Designing a minibinder against a Nocardia DUF7336 protein

A leucine lies in the middle of the binding site on our target, a DUF7336 domain-containing protein from Nocardia. Around it, strands and loops present valines and a tyrosine, bordered by arginines and aspartates. All structures and binding effects here are computed predictions, not measurements.

Target sequence: MRYVYVLDHWYELDNGTEIVRTIGLYSTELAAEQAVARMKDLPGFRDRPDSFNIDRYTVGKDHWAEGFFIPEH

Starting binder, 79 residues: DEESIDKVLEDLIDLANELLKKYPDSEEAQKIIRKILKTILRKLQEGKDPKELMEILNKMRELLEQGNLEEILEFIEQQ

This is the structural model for those sequences.
């Protein structure tokens, strides 16, 4: 089974505005997690260390791609 | 055939990361990356020839080298 992992950092302001930054795409979950570890202490990201999100896309299955487009963090 | 799919995915990942590197914090680039990802994965699910997908990715890489996000968006929207 092949996957593509999209790492972003996002959060919602009090007025409902979403702030989203896409950090990178990766072929493994480990690579995405290592990127989180690198970003977590940087200015901006460290203020919201729980706002990282890794979306997983399965090659050939549409319903997962649709479910991962709307970040929850 | 499986090696061709792996190559498509590798090129997709590389293209997207090059876009992010060239246009950091660009909301437009981030939206284009998601559209490219969604389009390529859909075509793989539909059984499209990986060779044709590589041609799509190569064209977008050429457009990226020219520095025109609007052309990339227009191209991928036609796919």
């Amino acid at each position: 089974m092949r996957y593509v992992y999209v790492l972003d950092h996002w959060y919602e302001l009090d007025n409902g505005t979403e702030i989203v930054r896409t950090i990178g795409l990766y072929s493994t979950e480990l690579a995405a997690e290592q990127a989180v570890a690198r970003m977590k202490d940087l200015p901006g990201f460290r203020d919201r260390p729980d706002s990282f999100n890794i979306d997983r896309y399965t090659v050939g299955k549409d319903h997962w791609a649709e479910g991962f487009f709307i970040p929850e963090h | 055939d499986e090696e061709s799919i792996d190559k498509v995915l590798e090129d997709l990942i590389d293209l997207a990361n090059e876009l992010l590197k060239k246009y950091p914090d660009s909301e437009e680039a981030q939206k284009i990356i998601r559209k490219i990802l969604k389009t390529i994965l859909r075509k793989l699910q539909e059984g499209k020839d990986p060779k044709e997908l590589m041609e799509i990715l190569n064209k977008m890489r050429e457009l990226l080298e020219q520095g025109n996000l609007e052309e990339i968006l227009e191209f991928i929207e036609q796919q």

Two of the binder's four helices meet the site. From helix 1, Leu9, Ile13, Ala16 and Leu20 cover a surface centred on target Leu25, while Asp6 pairs with target Arg2. From helix 2, Arg34 reaches target Asp8 and Asp55, and Leu37 and Leu41 rest on target Tyr57. Each design mutates the best binder so far, called the template. Residues belong to the binder unless marked as the target's.

Does the Glu71 to Lys variant bind the target more tightly than the template does?

Result: No, it is predicted to bind about as tightly. Neither residue makes lasting contact with the target from this spot on helix 4, which probably explains why reversing the charge matters little. The template stays.

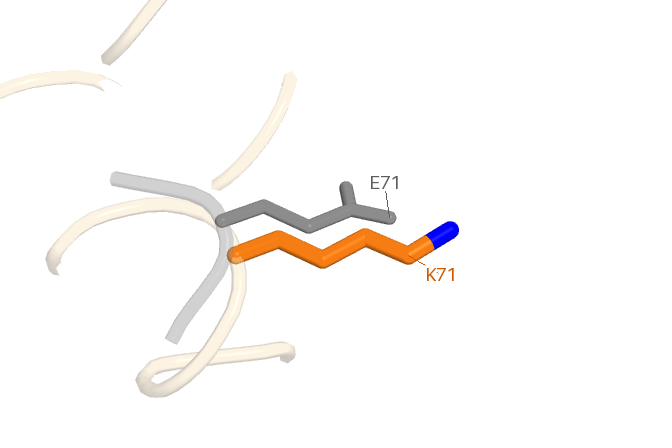
Glu71 to Lys, with the old side chain gray and the new one orange; target residues, blue in close-ups, are too distant to draw here. These views use one predicted model apiece and draw its polar contacts as dashes; the text follows the consensus of the predictions, so the two can differ.

What do Ile5 to Tyr and Arg34 to Thr do to affinity for the target?

Result: They reduce predicted affinity. Threonine is short and neutral, and loses the arginine's salt bridges to target Asp8 and Asp55, its hydrogen bond to target Tyr57 and its packing on target Val6. Position 5 only grazes the target either way, so Arg34 is the likelier loss, though the pair cannot be separated.

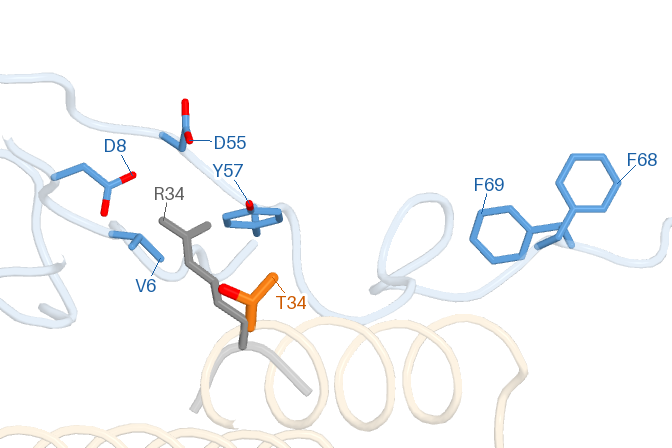
Arg34 to Thr, with target Val6, Asp8, Asp55 and Tyr57.

Do Ala16 to Trp and Leu41 to Met weaken or strengthen the association?

Result: They weaken it greatly in the prediction. Ala16 sits against target Leu25, and Leu41 against target Tyr57 and Val59. The variant cannot be placed reliably, so its contacts are unknown. Tryptophan may simply be too large for a space that suits a methyl group.

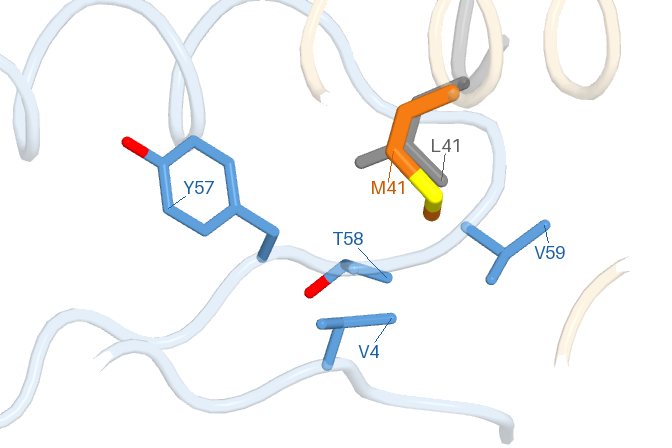
Leu41 to Met, overlaid on the template's pose, with target Val4, Tyr57 and Val59.

Does Pro24 to Glu make the binder hold more tightly?

Result: Yes, the computed binding is tighter, and this becomes the template. The loop proline has no stable contact, while glutamate brushes target Arg21. The binder also shifts: Arg34 settles against target Val20 and Thr22, Leu41 reaches target Val4, and Asp25 loses its salt bridge to target Arg21. A more flexible loop and a negative charge near that arginine may both help.

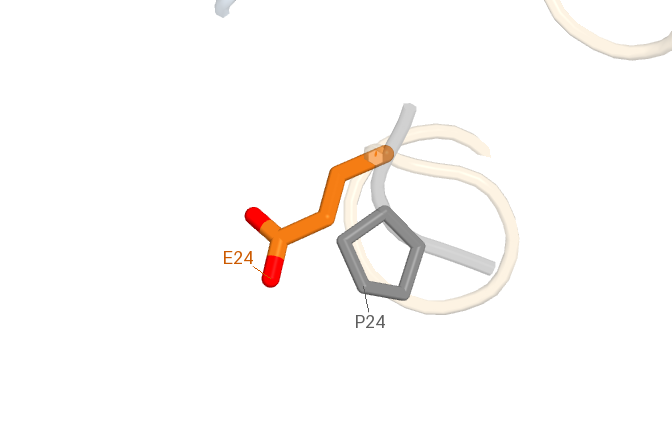
Pro24 to Glu, with no target residue near enough to draw.

What does Leu37 to Ile do to affinity?

Result: It reduces modelled affinity. In the shifted pose, Leu37 only skims target Leu25, whereas isoleucine packs against it. Farther along helix 2, however, Leu44 loses a backbone hydrogen bond with target Gly60, and Gln45 leaves target Tyr57. Branching close to the backbone may nudge the helix out of place.

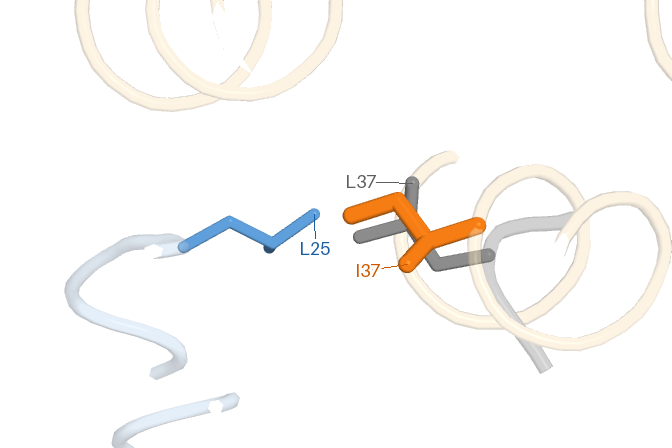
Leu37 to Ile, beside target Leu25.

Do Asp6 to Ser and Glu27 to Ser weaken or strengthen the association?

Result: They are predicted to weaken it greatly. Ser6 offers target Arg2 a hydrogen bond in place of a salt bridge. On helix 2, Ser27 trades glancing contacts for a hydrogen bond to the backbone of target Val20. Meanwhile Ile13 comes away from target Leu25 and Ser27. Removing two negative charges near target arginines plausibly costs more than the new bonds return.

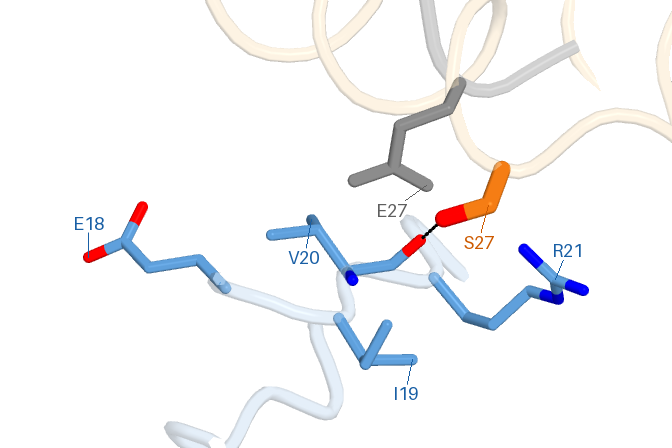
Glu27 to Ser, with target Glu18, Val20 and Arg21.

Does the design with Ser26 to Asp and Gln30 to Leu bind more tightly than the template?

Result: Yes, it is predicted to, and both mutations are carried forward. Loop position 26 stays clear of the target. On helix 2, Leu30 gives up glutamine's hydrogen bond to the backbone of target Thr22 and only grazes target Arg21. The benefit may be indirect, since Arg34 regains a salt bridge with target Asp8 and now hydrogen-bonds to target Thr22. Neither mutation can be credited alone.

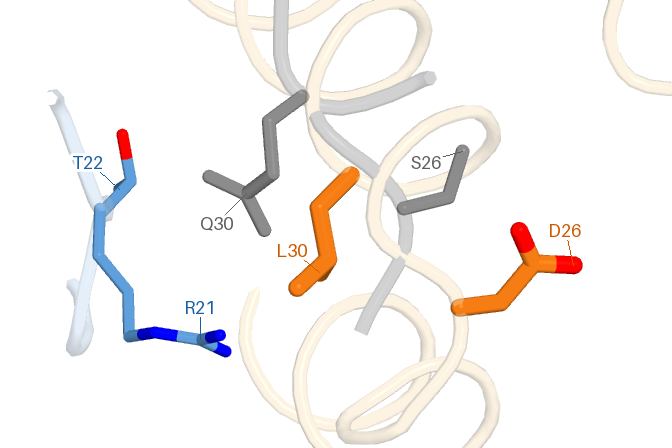
Gln30 to Leu and Ser26 to Asp, with target Arg21 and Thr22.

How does affinity respond to Glu24 to Tyr and Gln45 to Leu?

Result: Computed affinity falls. Tyr24 keeps the backbone hydrogen bond to target Arg21 but lacks the complementary charge. Leu45 rests on target Val59, giving up hydrogen bonds to the backbone of target Thr58 and Lys61, and neighbouring Leu44 loses its hold on target Val59 and Gly60. Either mutation could be responsible.

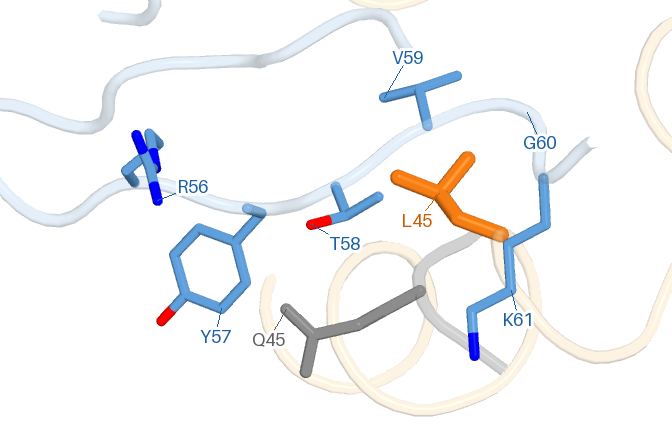
Gln45 to Leu, with the target stretch from Arg56 to Lys61.

Does Leu57 to Phe weaken or strengthen the association?

Result: It does neither appreciably in the prediction, so the template stays. Both side chains sit on helix 3 without engaging the target. Packing of Glu2 on target Arg2 and Leu20 on target Gly24 lapses, at no evident cost.

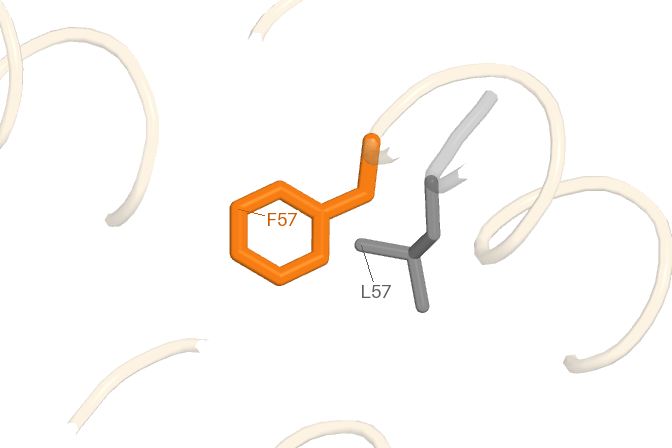
Leu57 to Phe, with the old binder overlaid on the new pose and no target residue within drawing range.

Is binding tighter with Glu2 to Thr and Glu24 to Pro?

Result: No, it is predicted to be far looser. On helix 1, Thr2 still touches target Arg2 but cannot form glutamate's salt bridge. Pro24 loses the backbone hydrogen bond to target Arg21, which swaps Glu27 for Asp25 as its salt-bridge partner. The earlier gain from replacing this proline suggests that restoring it explains part of the loss.

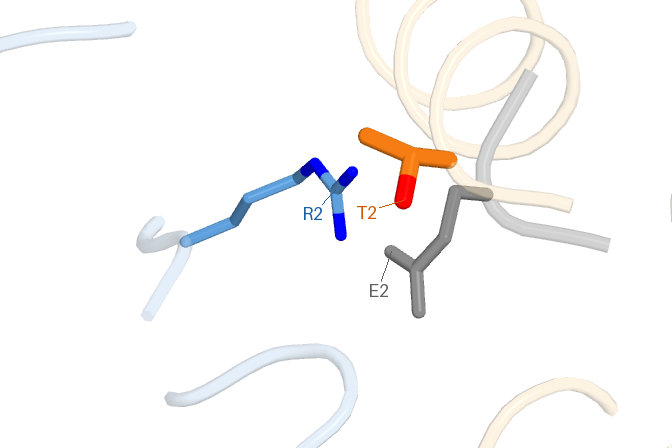
Glu2 to Thr, beside target Arg2.

What do Asp6 to Asn and Arg34 to Tyr do to affinity?

Result: They reduce predicted affinity sharply. Asn6 bonds to the backbone of target Met1 instead of pairing with target Arg2, and Glu2 and Ile5 leave that arginine too. Tyr34 merely brushes target Thr22, without the bridge to target Asp8. Breaking charge pairs in two separate regions probably accounts for the drop.

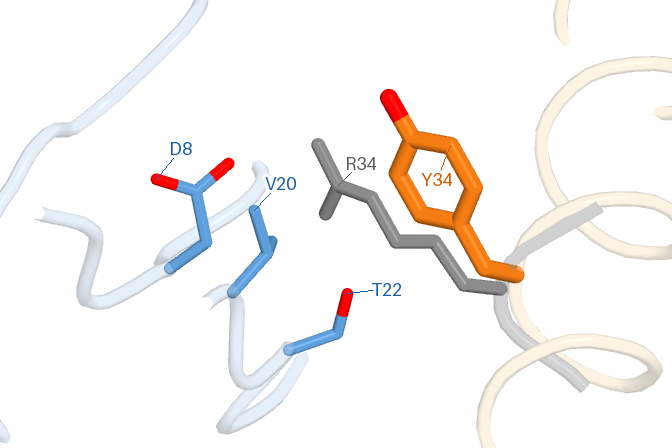
Arg34 to Tyr, with target Asp8, Val20 and Thr22.

Is the association weaker or stronger with Asp6 to Arg and Ala16 to Glu?

Result: Much weaker, as modelled. Arg6 puts a positive charge where target Arg2 had an acidic partner, and only skims target Met1. Glu16 loses alanine's contact with target Leu25, a greasy surface ill suited to a carboxylate. Both changes look unfavorable, but their shares are unknown.

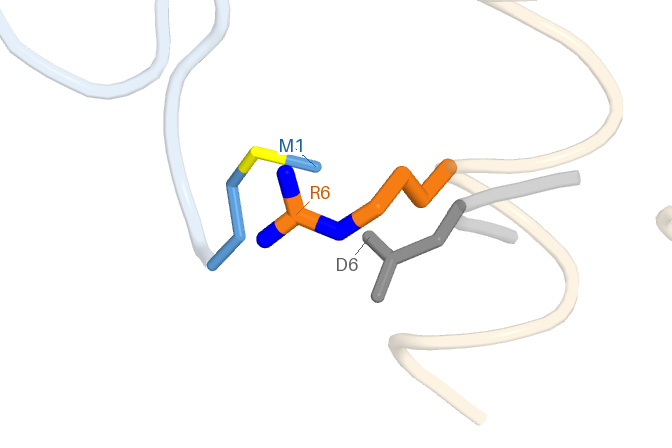
Asp6 to Arg, near target Met1, with the old binder overlaid on the new pose.

Does the Leu12 to Pro variant bind more tightly than the template?

Result: No, far less tightly by prediction. Leu12 has only a faint contact with target Leu25, and proline has no lasting one. Proline also lacks the backbone hydrogen that a helix needs, so it probably distorts helix 1. Consistent with that, Ile5 comes off target Arg2 and Ala16 off target Leu25.

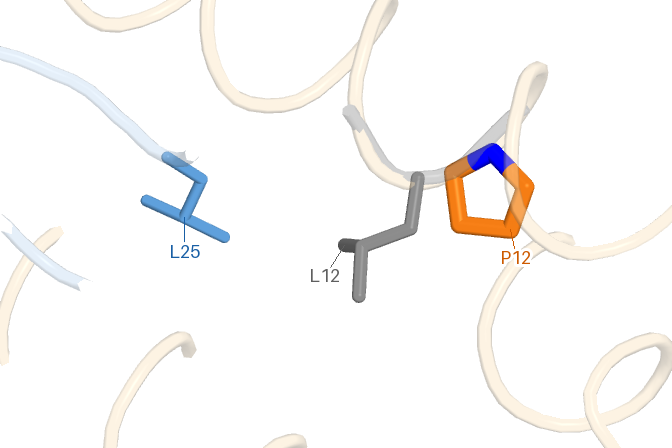
Leu12 to Pro, near target Leu25.

What happens to affinity with Leu20 to Tyr and Leu44 to Ala?

Result: Expected affinity drops steeply. Tyr20 keeps leucine's contacts with target Thr22 and Gly24 and adds target Leu25. Ala44 still touches target Val59 but loses the backbone hydrogen bond with target Gly60. Added bulk on one helix and reduced bulk on the other may change how the binder sits, though the contacts hardly explain so large a loss.

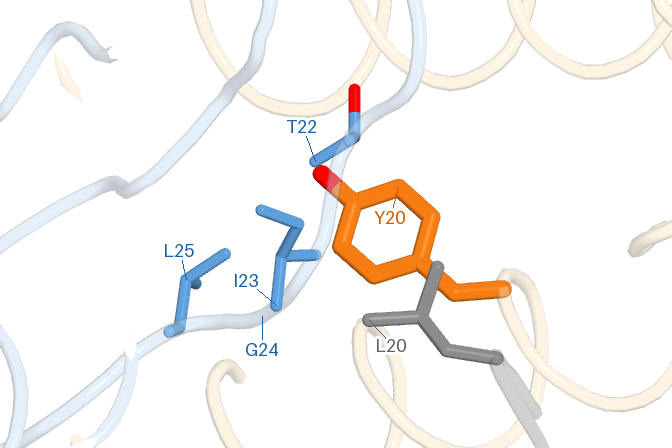
Leu20 to Tyr, with target Thr22, Gly24 and Leu25.

Do Arg34 to Ile and Leu41 to Val weaken or strengthen the association?

Result: They greatly weaken the computed association. Ile34 leans on target Thr22 but can neither hydrogen-bond to it nor pair with target Asp8. The shorter Val41 keeps target Tyr57 and no longer reaches target Val4. Lost charge pairing and lost packing may both contribute.

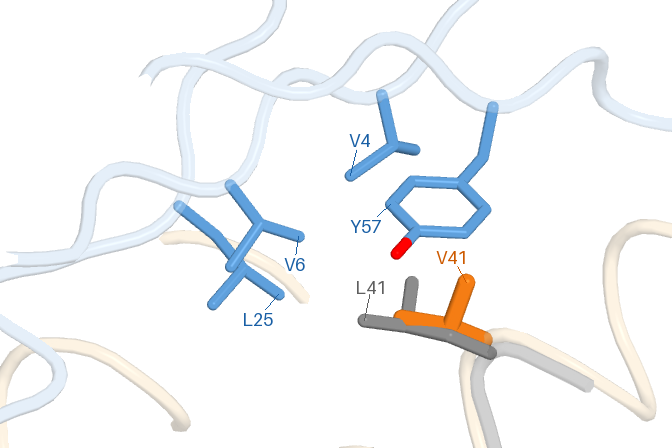
Leu41 to Val, with target Val4, Val6, Leu25 and Tyr57.

Does Leu44 to Tyr give tighter binding?

Result: No, predicted binding is much looser. Tyrosine still lies on target Val59, but the backbone hydrogen bond with target Gly60 disappears, as does the packing of Glu2 and Ile5 on target Arg2. New salt bridges from Lys38 to target Asp8 and Asp55 do not compensate. The larger ring may hold the two backbones apart.

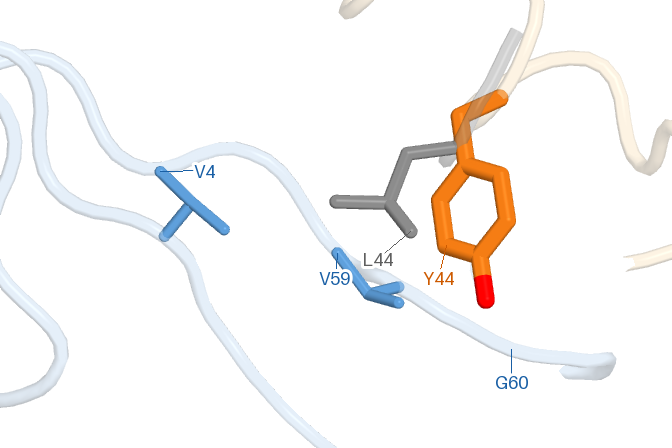
Leu44 to Tyr, with target Val4, Val59 and Gly60.

What does Asn17 to Lys do to affinity?

Result: It leaves predicted affinity about the same, and the template keeps Asn17. From helix 1, asparagine hydrogen-bonds to the backbone of target Leu25, while lysine finds no lasting partner. That bond may be worth little, or new packing by Leu9 on target Val4 and Leu30 on target Arg21 may offset its loss.

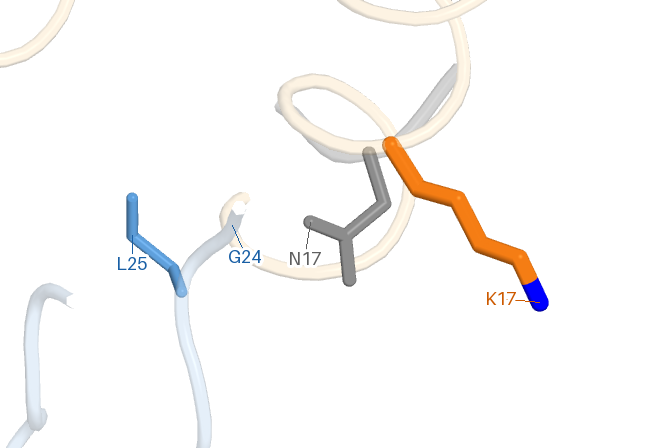
Asn17 to Lys, with target Gly24 and Leu25.

Do Leu30 to Met and Gln45 to Met weaken or strengthen the association?

Result: They strengthen it in the prediction, and both enter the template. Met30 lies against target Arg21, which leucine only grazes. Met45 exchanges hydrogen bonds to the backbone of target Thr58 and Lys61 for packing on target Tyr57. Flexible, unbranched methionine can suit both an arginine's hydrocarbon stem and an aromatic ring, so either mutation may supply the gain.

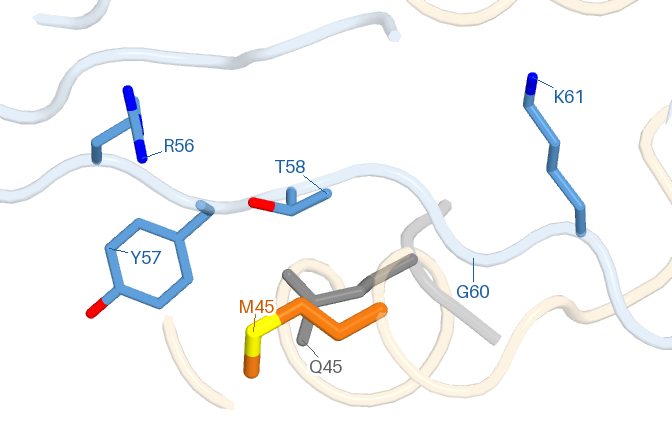
Gln45 to Met, with target Tyr57, Thr58 and Lys61.

Does Arg34 to Tyr, made alone, give tighter binding than the template?

Result: No, modelled binding is looser. Tyrosine just brushes target Thr22, losing arginine's hydrogen bond there, its salt bridge with target Asp8 and its packing on target Val20. Lys38 gains a hydrogen bond to target Tyr57, apparently too little in return. This isolates a preference for arginine that the paired mutations could only suggest.

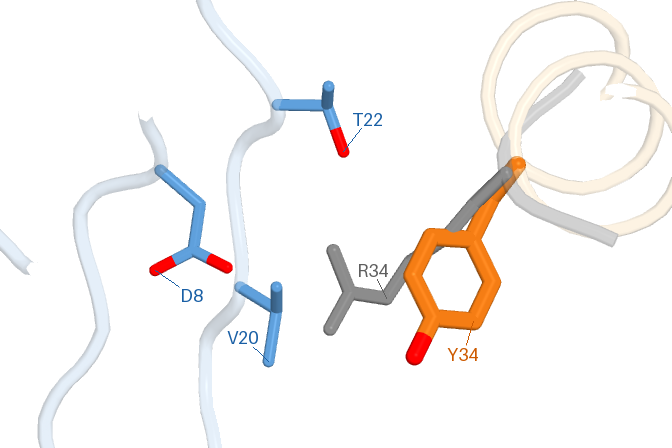
Arg34 to Tyr, beside target Asp8, Val20 and Thr22.

The best design overall carries Pro24 to Glu, Ser26 to Asp, Gln30 to Met and Gln45 to Met. It is predicted to bind far better than the starting binder, and its interface is modelled with confidence.

Final sequence: DEESIDKVLEDLIDLANELLKKYEDDEEAMKIIRKILKTILRKLMEGKDPKELMEILNKMRELLEQGNLEEILEFIEQQ

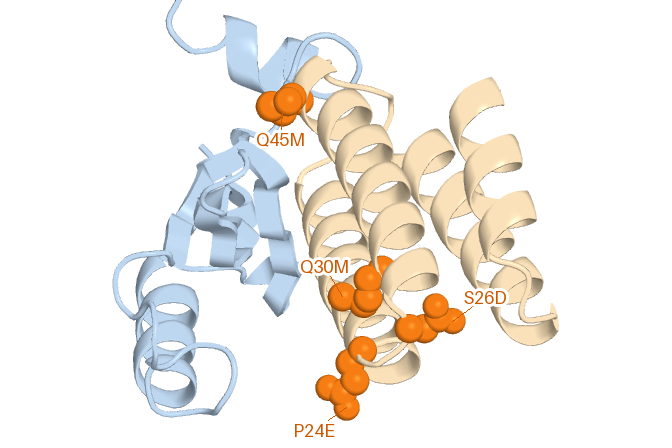
The final complex, with the target pale blue, the binder pale orange and side chains that differ from the start as orange spheres.

So what does this target want from a binder? The predictions favor a closely fitted hydrophobic face on two intact helices. Ile13 and a small Ala16 cover target Leu25, Leu20 rests on target Thr22 and Gly24, and Leu41 spans target Val4 and Tyr57. Leu9 and Leu44 meet target Val59, with the backbone of Leu44 bonded to target Gly60. Single mutations support leucine over isoleucine at 37 and over tyrosine at 44, while the evidence at 16, 20 and 41 comes only from pairs.

Around that face, the predictions favor complementary charges: Glu2 and Asp6 for target Arg2, Glu24 and Glu27 near target Arg21, and Arg34 for target Asp8. Methionines at 30 and 45, favored as a pair, add packing at the edges. They disfavor proline within helix 1 or at loop position 24, large aromatic replacements on the contact face, and removal of the charges that meet the target's arginines and aspartate.